Researcher: The target is PTS sugar transporter subunit IIA from Holdemanella: MLSIFKRKEKEVNTVVCSDDEFVAVANGTLVPLESVSDPAFASKMMGDGIAIELSEGTICAPCNGTLDVAYPTGHAFGITRNDGVGMIIHIGVNTVESNGKGFEVLASQGQTVKAGDPLVKVDLKTLSKKYDMVTMLIVTDPNEKEISFIDCQEVKKGQVISK

The starting nanobody, numbered sequentially, is: DVQLQESGGGLVQAGGSLRLSCAASGSTSLFFIMGWWRQAPGKEREFVARITSRGYRDLADSVKGRFTISIDSAENTLALQMNRLKPEDTAVYYCFAFPPRYYWGQGTQVTVSS

Structure prediction before any mutation:
């Protein structure tokens, strides 16, 4: 009984995020999207954005919005922010090839989310042996908004990273 | 697995029009982004246009006002309407889709004669 109450209370998301903000999806280091190892992402083929070198494996929603796409493999998510901005969260490079190994999907397609809500748990130690686990946040639909990110630095999960 | 098949390429006079189509084997609901890239002989592949599942469209400056990208929901196909074609539009046009991974079609030749 005590563990059930502890888990329920510990699941309370304390992230403060406005409907026009993005937050860091995990603890890690922000790096330029251009620096990632996959040329299609680095050349902004899928859109402009930013990347994060993960220091932990629990990936959270980067904004308040709707989870339009959640692949069962757990490596990619599409989210529409409440103000209409579209983003893909792509976890690692070529990680679809794991066929879901090392990914525990915690959220459902169609779900309404708040920034900081858990999306997927990633076995970072195991996956990093085979894959570059840099995680990309790609703005696919700017919805006529100016979207920019803070300077590359160490960040904590839920820290506002948009300007 | 997913296969992308382009159609609609060919030879056209400058000022003419062509409509390219791209059909995916499997489910198009799996893709978040679809688009078109092109490659002229001796040049690197360059961006032409993309469309998201939410209907956001982005076109290269060199084709804005002349090309239109759309999804035909009745046929479940990606289309590129190319108007007022110029010789510099001559290239192999590739259909592109992403995610769960990025996929390329085999390409369709567009040749614009003066």
């Amino acid at each position: 009984m005590l563990s059930i109450f502890k888990r329920k209370e510990k699941e309370v998301n304390t992230v403060v995020c406005s409907d026009d903000e993005f937050v860091a999806v995990a603890n890690g280091t922000l790096v330029p999207l251009e620096s990632v190892s996959d040329p299609a992402f680095a050349s902004k083929m899928m859109g402009d954005g930013i990347a994060i070198e993960l220091s932990e494996g629990t990936i959270c929603a980067p904004c308040n919005g709707t989870l339009d796409v959640a692949y069962p493999t757990g490596h990619a998510f599409g989210i529409t922010r409440n103000d209409g901005v579209g983003m893909i969260i792509h976890i690692g490079v070529n990680t679809v090839e794991s066929n879901g190994k090392g990914f525990e999907v915690l959220a459902s397609q169609g779900q309404t989310v708040k920034a900081g809500d858990p999306l997927v748990k990633v076995d970072l130690k195991t996956l990093s042996k085979k894959y570059d686990m840099v995680t990309m946040l790609i703005v696919t639909d700017p919805n006529e908004k100016e979207i920019s990110f803070i300077d590359c630095q160490e960040v904590k999960k839920g820290q506002v990273i948009s300007k | 697995d997913v296969q992308l098949q382009e159609s609609g390429g060919g030879l056209v006079q400058a000022g003419g029009s062509l409509r390219l189509s791209c059909a995916a084997s499997g489910s198009t609901s799996l893709f978040f982004i679809m688009g078109w890239w092109r490659q002229a002989p001796g040049k690197e592949r360059e961006f032409v246009a993309r469309i998201t599942s939410r209907g956001y469209r982005d076109l290269a400056d060199s084709v804005k006002g002349r090309f239109t990208i759309s999804i035909d929901s009745a046929e479940n196909t990606l289309a590129l309407q190319m108007n007022r074609l110029k010789p510099e539009d001559t290239a192999v046009y590739y259909c592109f889709a992403f995610p769960p991974r990025y996929y390329w079609g085999q390409g369709t030749q567009v040749t614009v004669s003066s």

Modeller: All structures and binding outcomes here are computed predictions, not measurements.

Researcher: The first step combines Y56F and F96R. The binder's Tyr56 rests on the target's Thr140, Asp141 and Pro142, and its Phe96 on Met45 and Met46. Does the variant bind more or less avidly?

Modeller: Far less avidly, by prediction. Phe56 keeps its neighbours, but Arg96 has no stable contact. A charge probably suits the greasy methionines poorly, though neither mutation is tested alone.

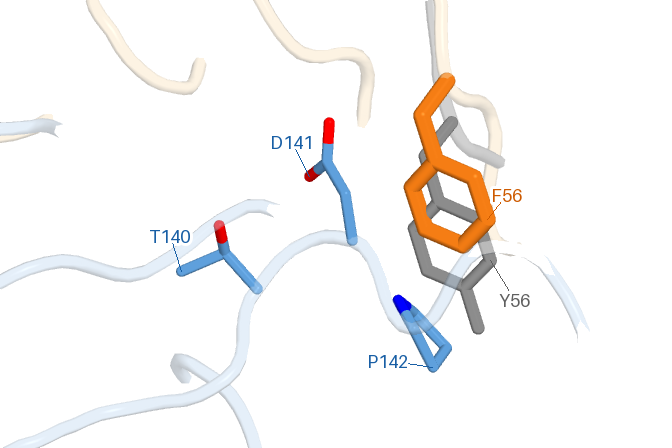
Y56F beside the target's Thr140, Asp141 and Pro142, with the old side chain gray, the new one orange and target residues blue. Each close-up shows one of several predicted models, with close polar atoms joined by dashes; the text goes by what most predictions agree on, which may be fewer bonds.

Researcher: In CDR3, Phe98 touches the target's Phe41, Met46, Ile88 and His90. Is F98I predicted to be the better binder?

Modeller: No, predicted worse. Isoleucine reaches only Met46, so it seems too small to span this largely hydrophobic patch.

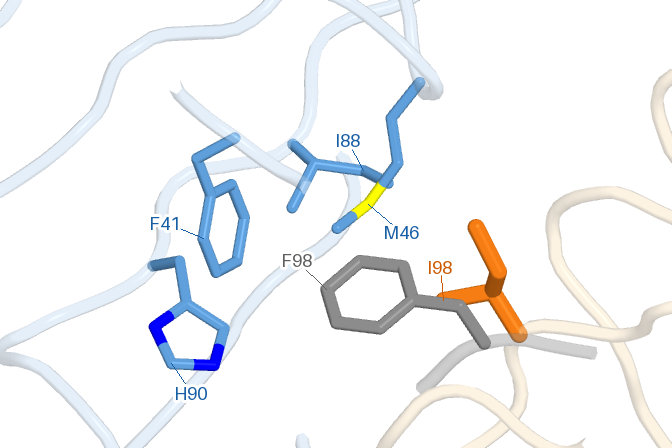
F98I with the target's Phe41, Met46, Ile88 and His90.

Researcher: Arg54 in CDR2 forms a salt bridge with the target's Asp68 and a hydrogen bond with Thr80. Should I worry about R54H?

Modeller: No, predicted binding is about the same. Histidine simply leans on Asp68, suggesting those polar bonds add little. The parent sequence keeps arginine.

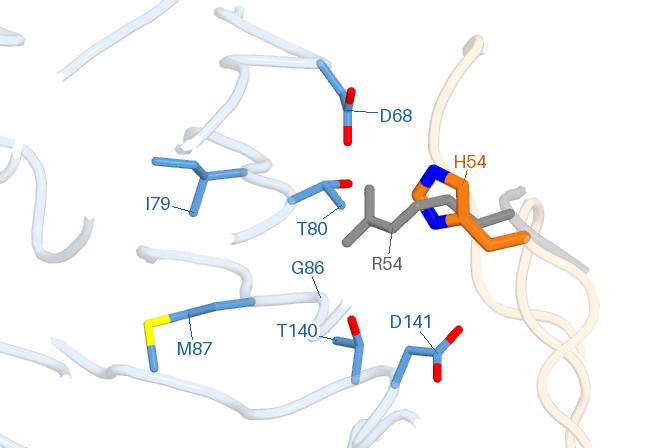
R54H with target residues including Asp68 and Thr80.

Researcher: Tyr56 covers the target's Thr140 to Pro142, and CDR3's Arg101 touches its Val96. With Y56S and R101Y, does binding go down?

Modeller: Yes, it drops in the prediction. Ser56 only hydrogen-bonds to Asp141, while Tyr101 keeps Val96 and bonds to the target's Asn94. The new bonds may not repay the lost ring packing.

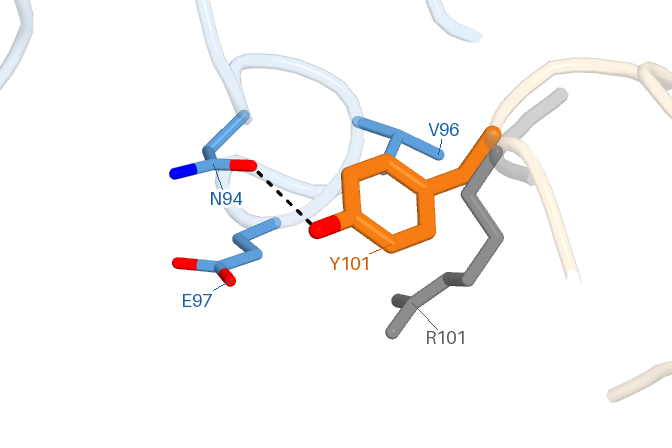
R101Y with the target's Asn94, Val96 and Glu97.

Researcher: Y56H and F98L replace the rings on the target's Thr140 to Pro142 and its Phe41 patch. Does the binder attach better?

Modeller: No, it is modelled to attach less well. His56 retains only Asp141 and Leu98 only Met46. Either shrunken footprint could be responsible.

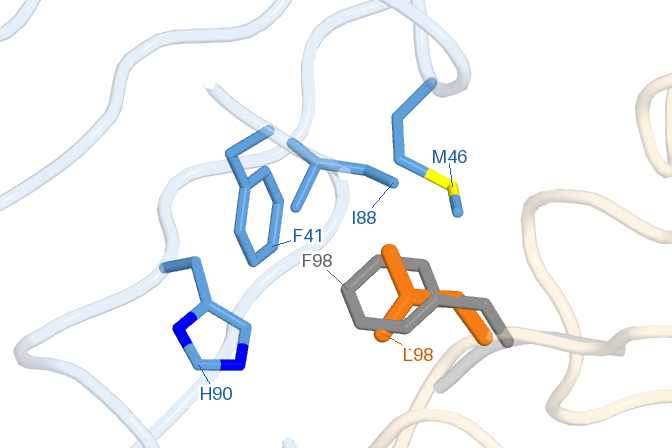
F98L with the target's Phe41, Met46, Ile88 and His90.

Researcher: What would you expect from Y56I alone, at that same three-residue stretch?

Modeller: Probably weaker binding. Isoleucine meets Asp141 but misses Thr140 and Pro142, which a broad, flat ring apparently covers better.

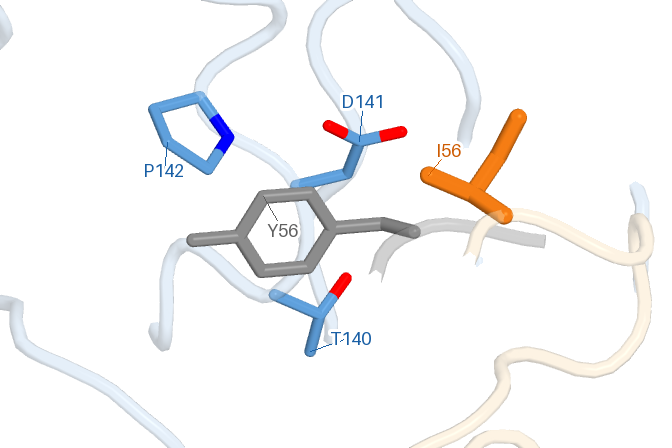
Y56I with the target's Thr140, Asp141 and Pro142.

Researcher: Pro100 in CDR3 lies against the target's Tyr71, and its backbone bonds to His75. Does P100V bind more or less avidly?

Modeller: Less avidly, the prediction says. Valine keeps both and adds the target's Val96, but the binder's Pro99 stops packing on Tyr71 and its Phe32 leaves Thr140. The contacts don't clearly explain the decline.

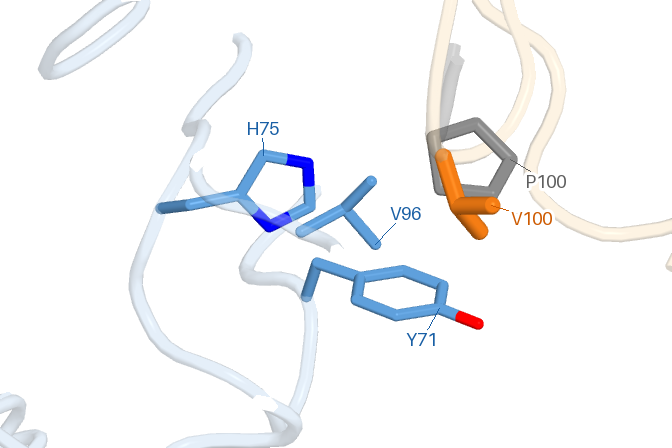
P100V with the target's Tyr71, His75 and Val96.

Researcher: Next, P100E changes that same proline, and I33V shortens a CDR1 residue touching the target's Met46, Ile88 and Thr140. Is this predicted to be the better binder?

Modeller: Yes, predicted better, and it becomes the parent sequence. Val33 gives up Ile88. Glu100 touches Tyr71 and Val96, with backbone bonds to both Tyr71 and His75. The binder's Phe32 trades Thr140 for Tyr71, Ala76 and Phe77. The loops may seat better, but neither mutation can claim the credit alone.

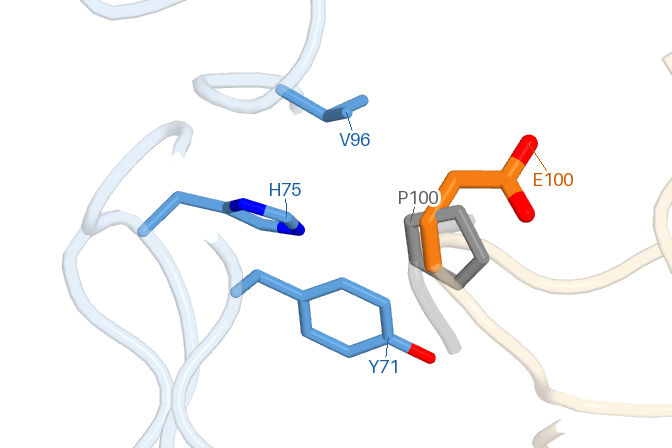
P100E with the target's Tyr71, His75 and Val96.

Researcher: Arg50 in CDR2 hydrogen-bonds to the target's backbone at Met46 and Thr140. Could R50Y wreck binding?

Modeller: No, it is predicted to enhance it, so it joins the parent sequence. Tyrosine keeps both bonds and also packs against Met46. That added nonpolar contact plausibly helps, even as the binder's Thr52 and Arg54 let go of Asp141.

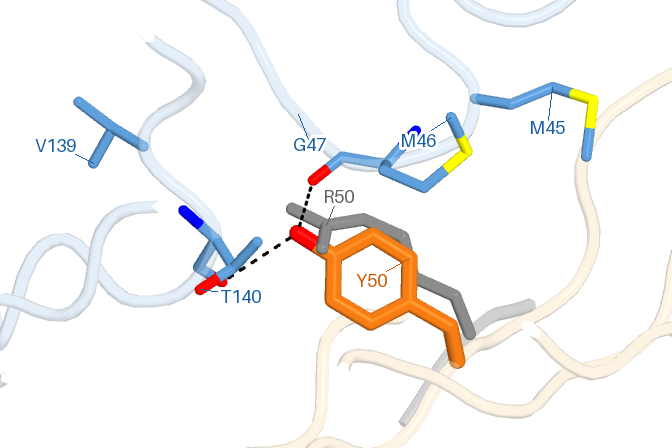
R50Y with target residues including Met46 and Thr140.

Researcher: Phe31 in CDR1 grazes the target's Val69 and Tyr71, while Phe98 now sits on Phe41, Met46 and Ile88. With F31Y and F98A, does binding go down?

Modeller: Yes, predicted binding drops sharply, and the complex cannot be placed reliably. Given the earlier substitutions, removing the Phe98 ring is the likelier cause.

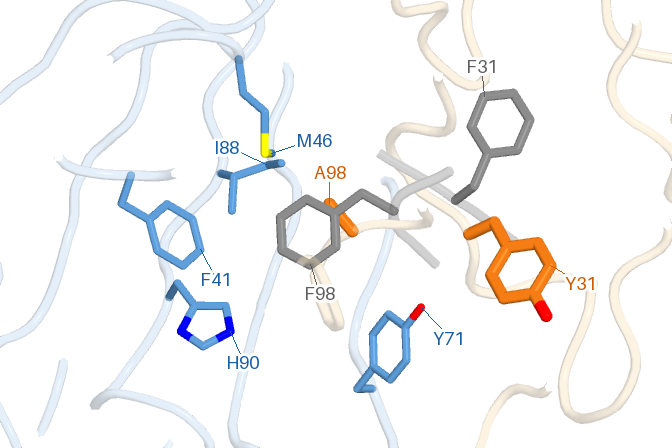
F98A and F31Y with the target's Phe41, Met46, Tyr71, Ile88 and His90.

Researcher: In CDR1, Thr28 has no lasting contact, whereas Phe32 touches the target's Val69, Tyr71, Ala76, Phe77, Gly78 and Ile88. After T28I and F32I, does it attach better?

Modeller: No, less well in the model. Ile28 stays unengaged, and Ile32 loses Ala76 through Gly78. The ring is probably needed to reach that strand.

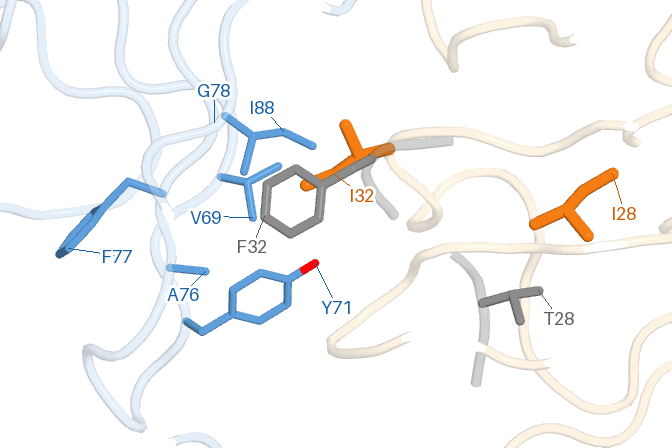
F32I and T28I with target residues including Ala76, Phe77 and Gly78.

Researcher: Pro99 in CDR3 makes a backbone bond to the target's Tyr71. What would you expect P99R to do?

Modeller: Probably weaken binding greatly. That bond survives, but the binder's Leu30 loses the target's Val69 and Tyr71. Proline's rigidity may help hold the neighbouring loops in place.

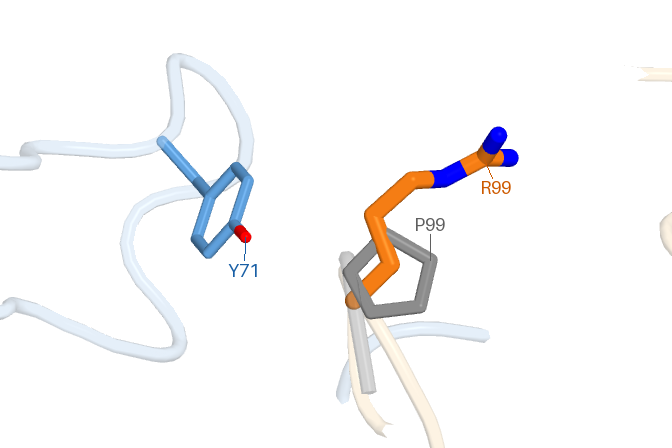
P99R with the target's Tyr71.

Researcher: Phe98 occupies the target's Phe41 patch, and CDR3's Tyr102 bonds to its Asp38 and touches Ala40. With F98W and Y102S, is binding more or less avid?

Modeller: Far less avid, as predicted. No dependable binding arrangement emerges, so there are no contacts to assign blame.

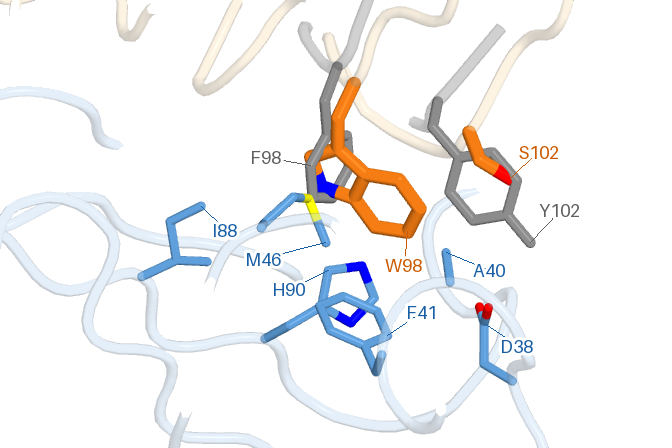
F98W and Y102S with target residues including Asp38, Ala40 and Phe41.

Researcher: Leu30 in CDR1 touches the target's Val69, Tyr71 and Gln109, with a backbone bond to Tyr71. Glu100 holds Tyr71, His75 and Val96. Is L30I with E100Q predicted to bind better?

Modeller: No, predicted far worse. Gln100 keeps glutamate's contacts, but Ile30 retains only Val69. Branching near the backbone may spoil the fit to Tyr71, though the lost charge could also matter.

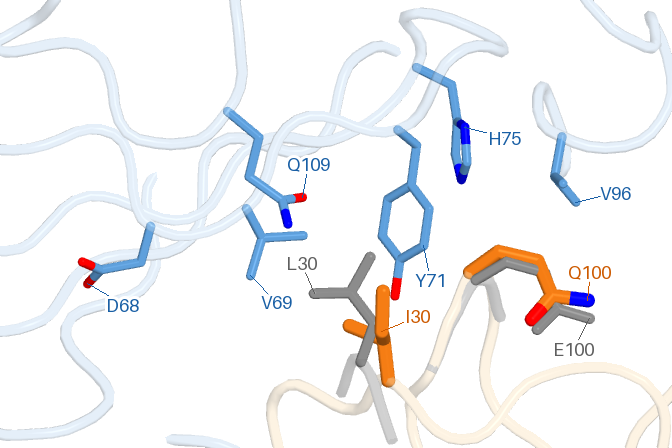
E100Q and L30I with target residues including Val69, Tyr71, His75 and Gln109.

Researcher: Should I worry about F98W alone, on the target's Phe41, Met46 and Ile88?

Modeller: Yes, binding is predicted to worsen. Tryptophan adds the target's His90, but the binder's Tyr50 loses its bond to Met46, perhaps through crowding. The milder decline suggests Y102S contributed to the earlier one.

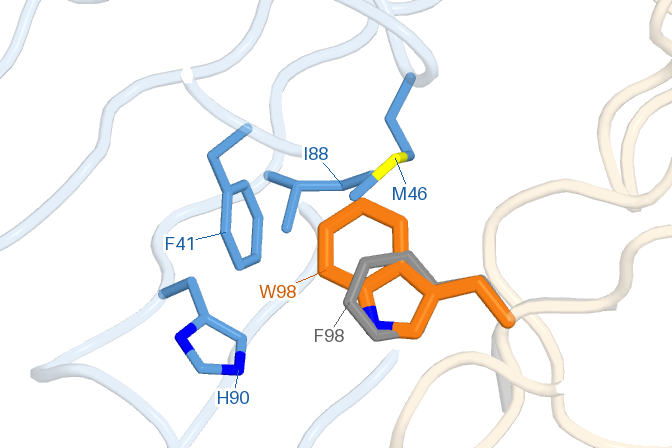
F98W with the target's Phe41, Met46, Ile88 and His90.

Researcher: Thr52 in CDR2 touches the target's Thr140, and Glu100 holds Tyr71, His75 and Val96. With T52L and E100I, does binding go down?

Modeller: Yes, steeply in the prediction. The binder's position becomes too uncertain to explain why.

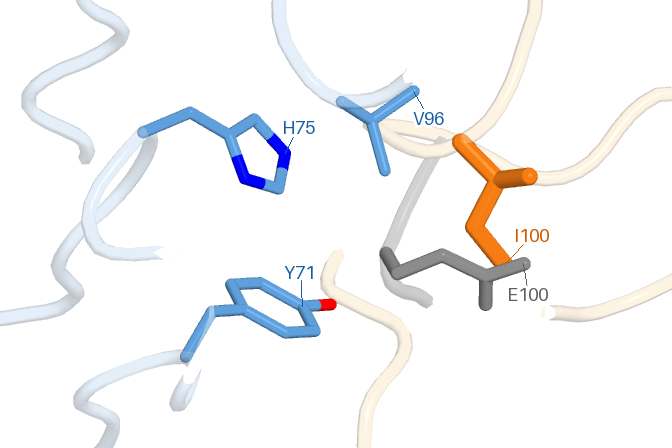
E100I with the target's Tyr71, His75 and Val96.

Researcher: Which design is best overall?

Modeller: The one carrying I33V, R50Y and P100E, predicted to bind far better than the start, with a confidently modelled interface: DVQLQESGGGLVQAGGSLRLSCAASGSTSLFFVMGWWRQAPGKEREFVAYITSRGYRDLADSVKGRFTISIDSAENTLALQMNRLKPEDTAVYYCFAFPERYYWGQGTQVTVSS

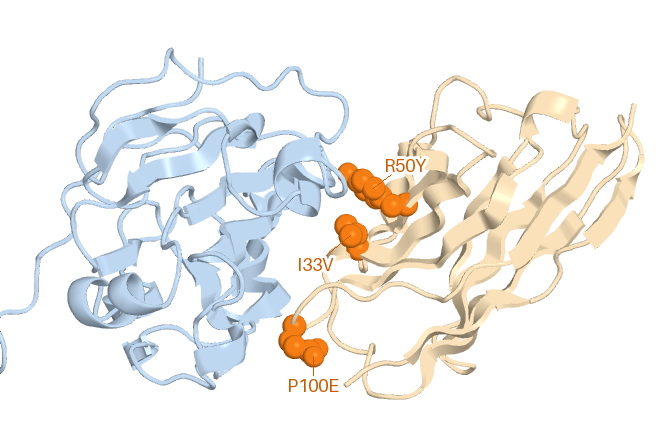
The final complex, with the target pale blue, the binder pale orange and the changed side chains as orange spheres.

Researcher: What does this target want from a binder?

Modeller: The predictions favor well-fitted aromatic rings: Phe98 on the target's Phe41, Met46 and Ile88, Phe32 on its Ala76 strand, Tyr56 along Thr140 to Pro142, and Tyr50 combining backbone bonds with packing on Met46. Around the target's Tyr71, they favor Leu30, Pro99 and Glu100, the last gained together with Val33. With less certainty, they support keeping the binder's Phe96 on Met45 and Tyr102 on Asp38, while position 54 tolerates histidine. They argue against shrinking those rings, enlarging Phe98, or putting arginine at binder positions 96 or 99.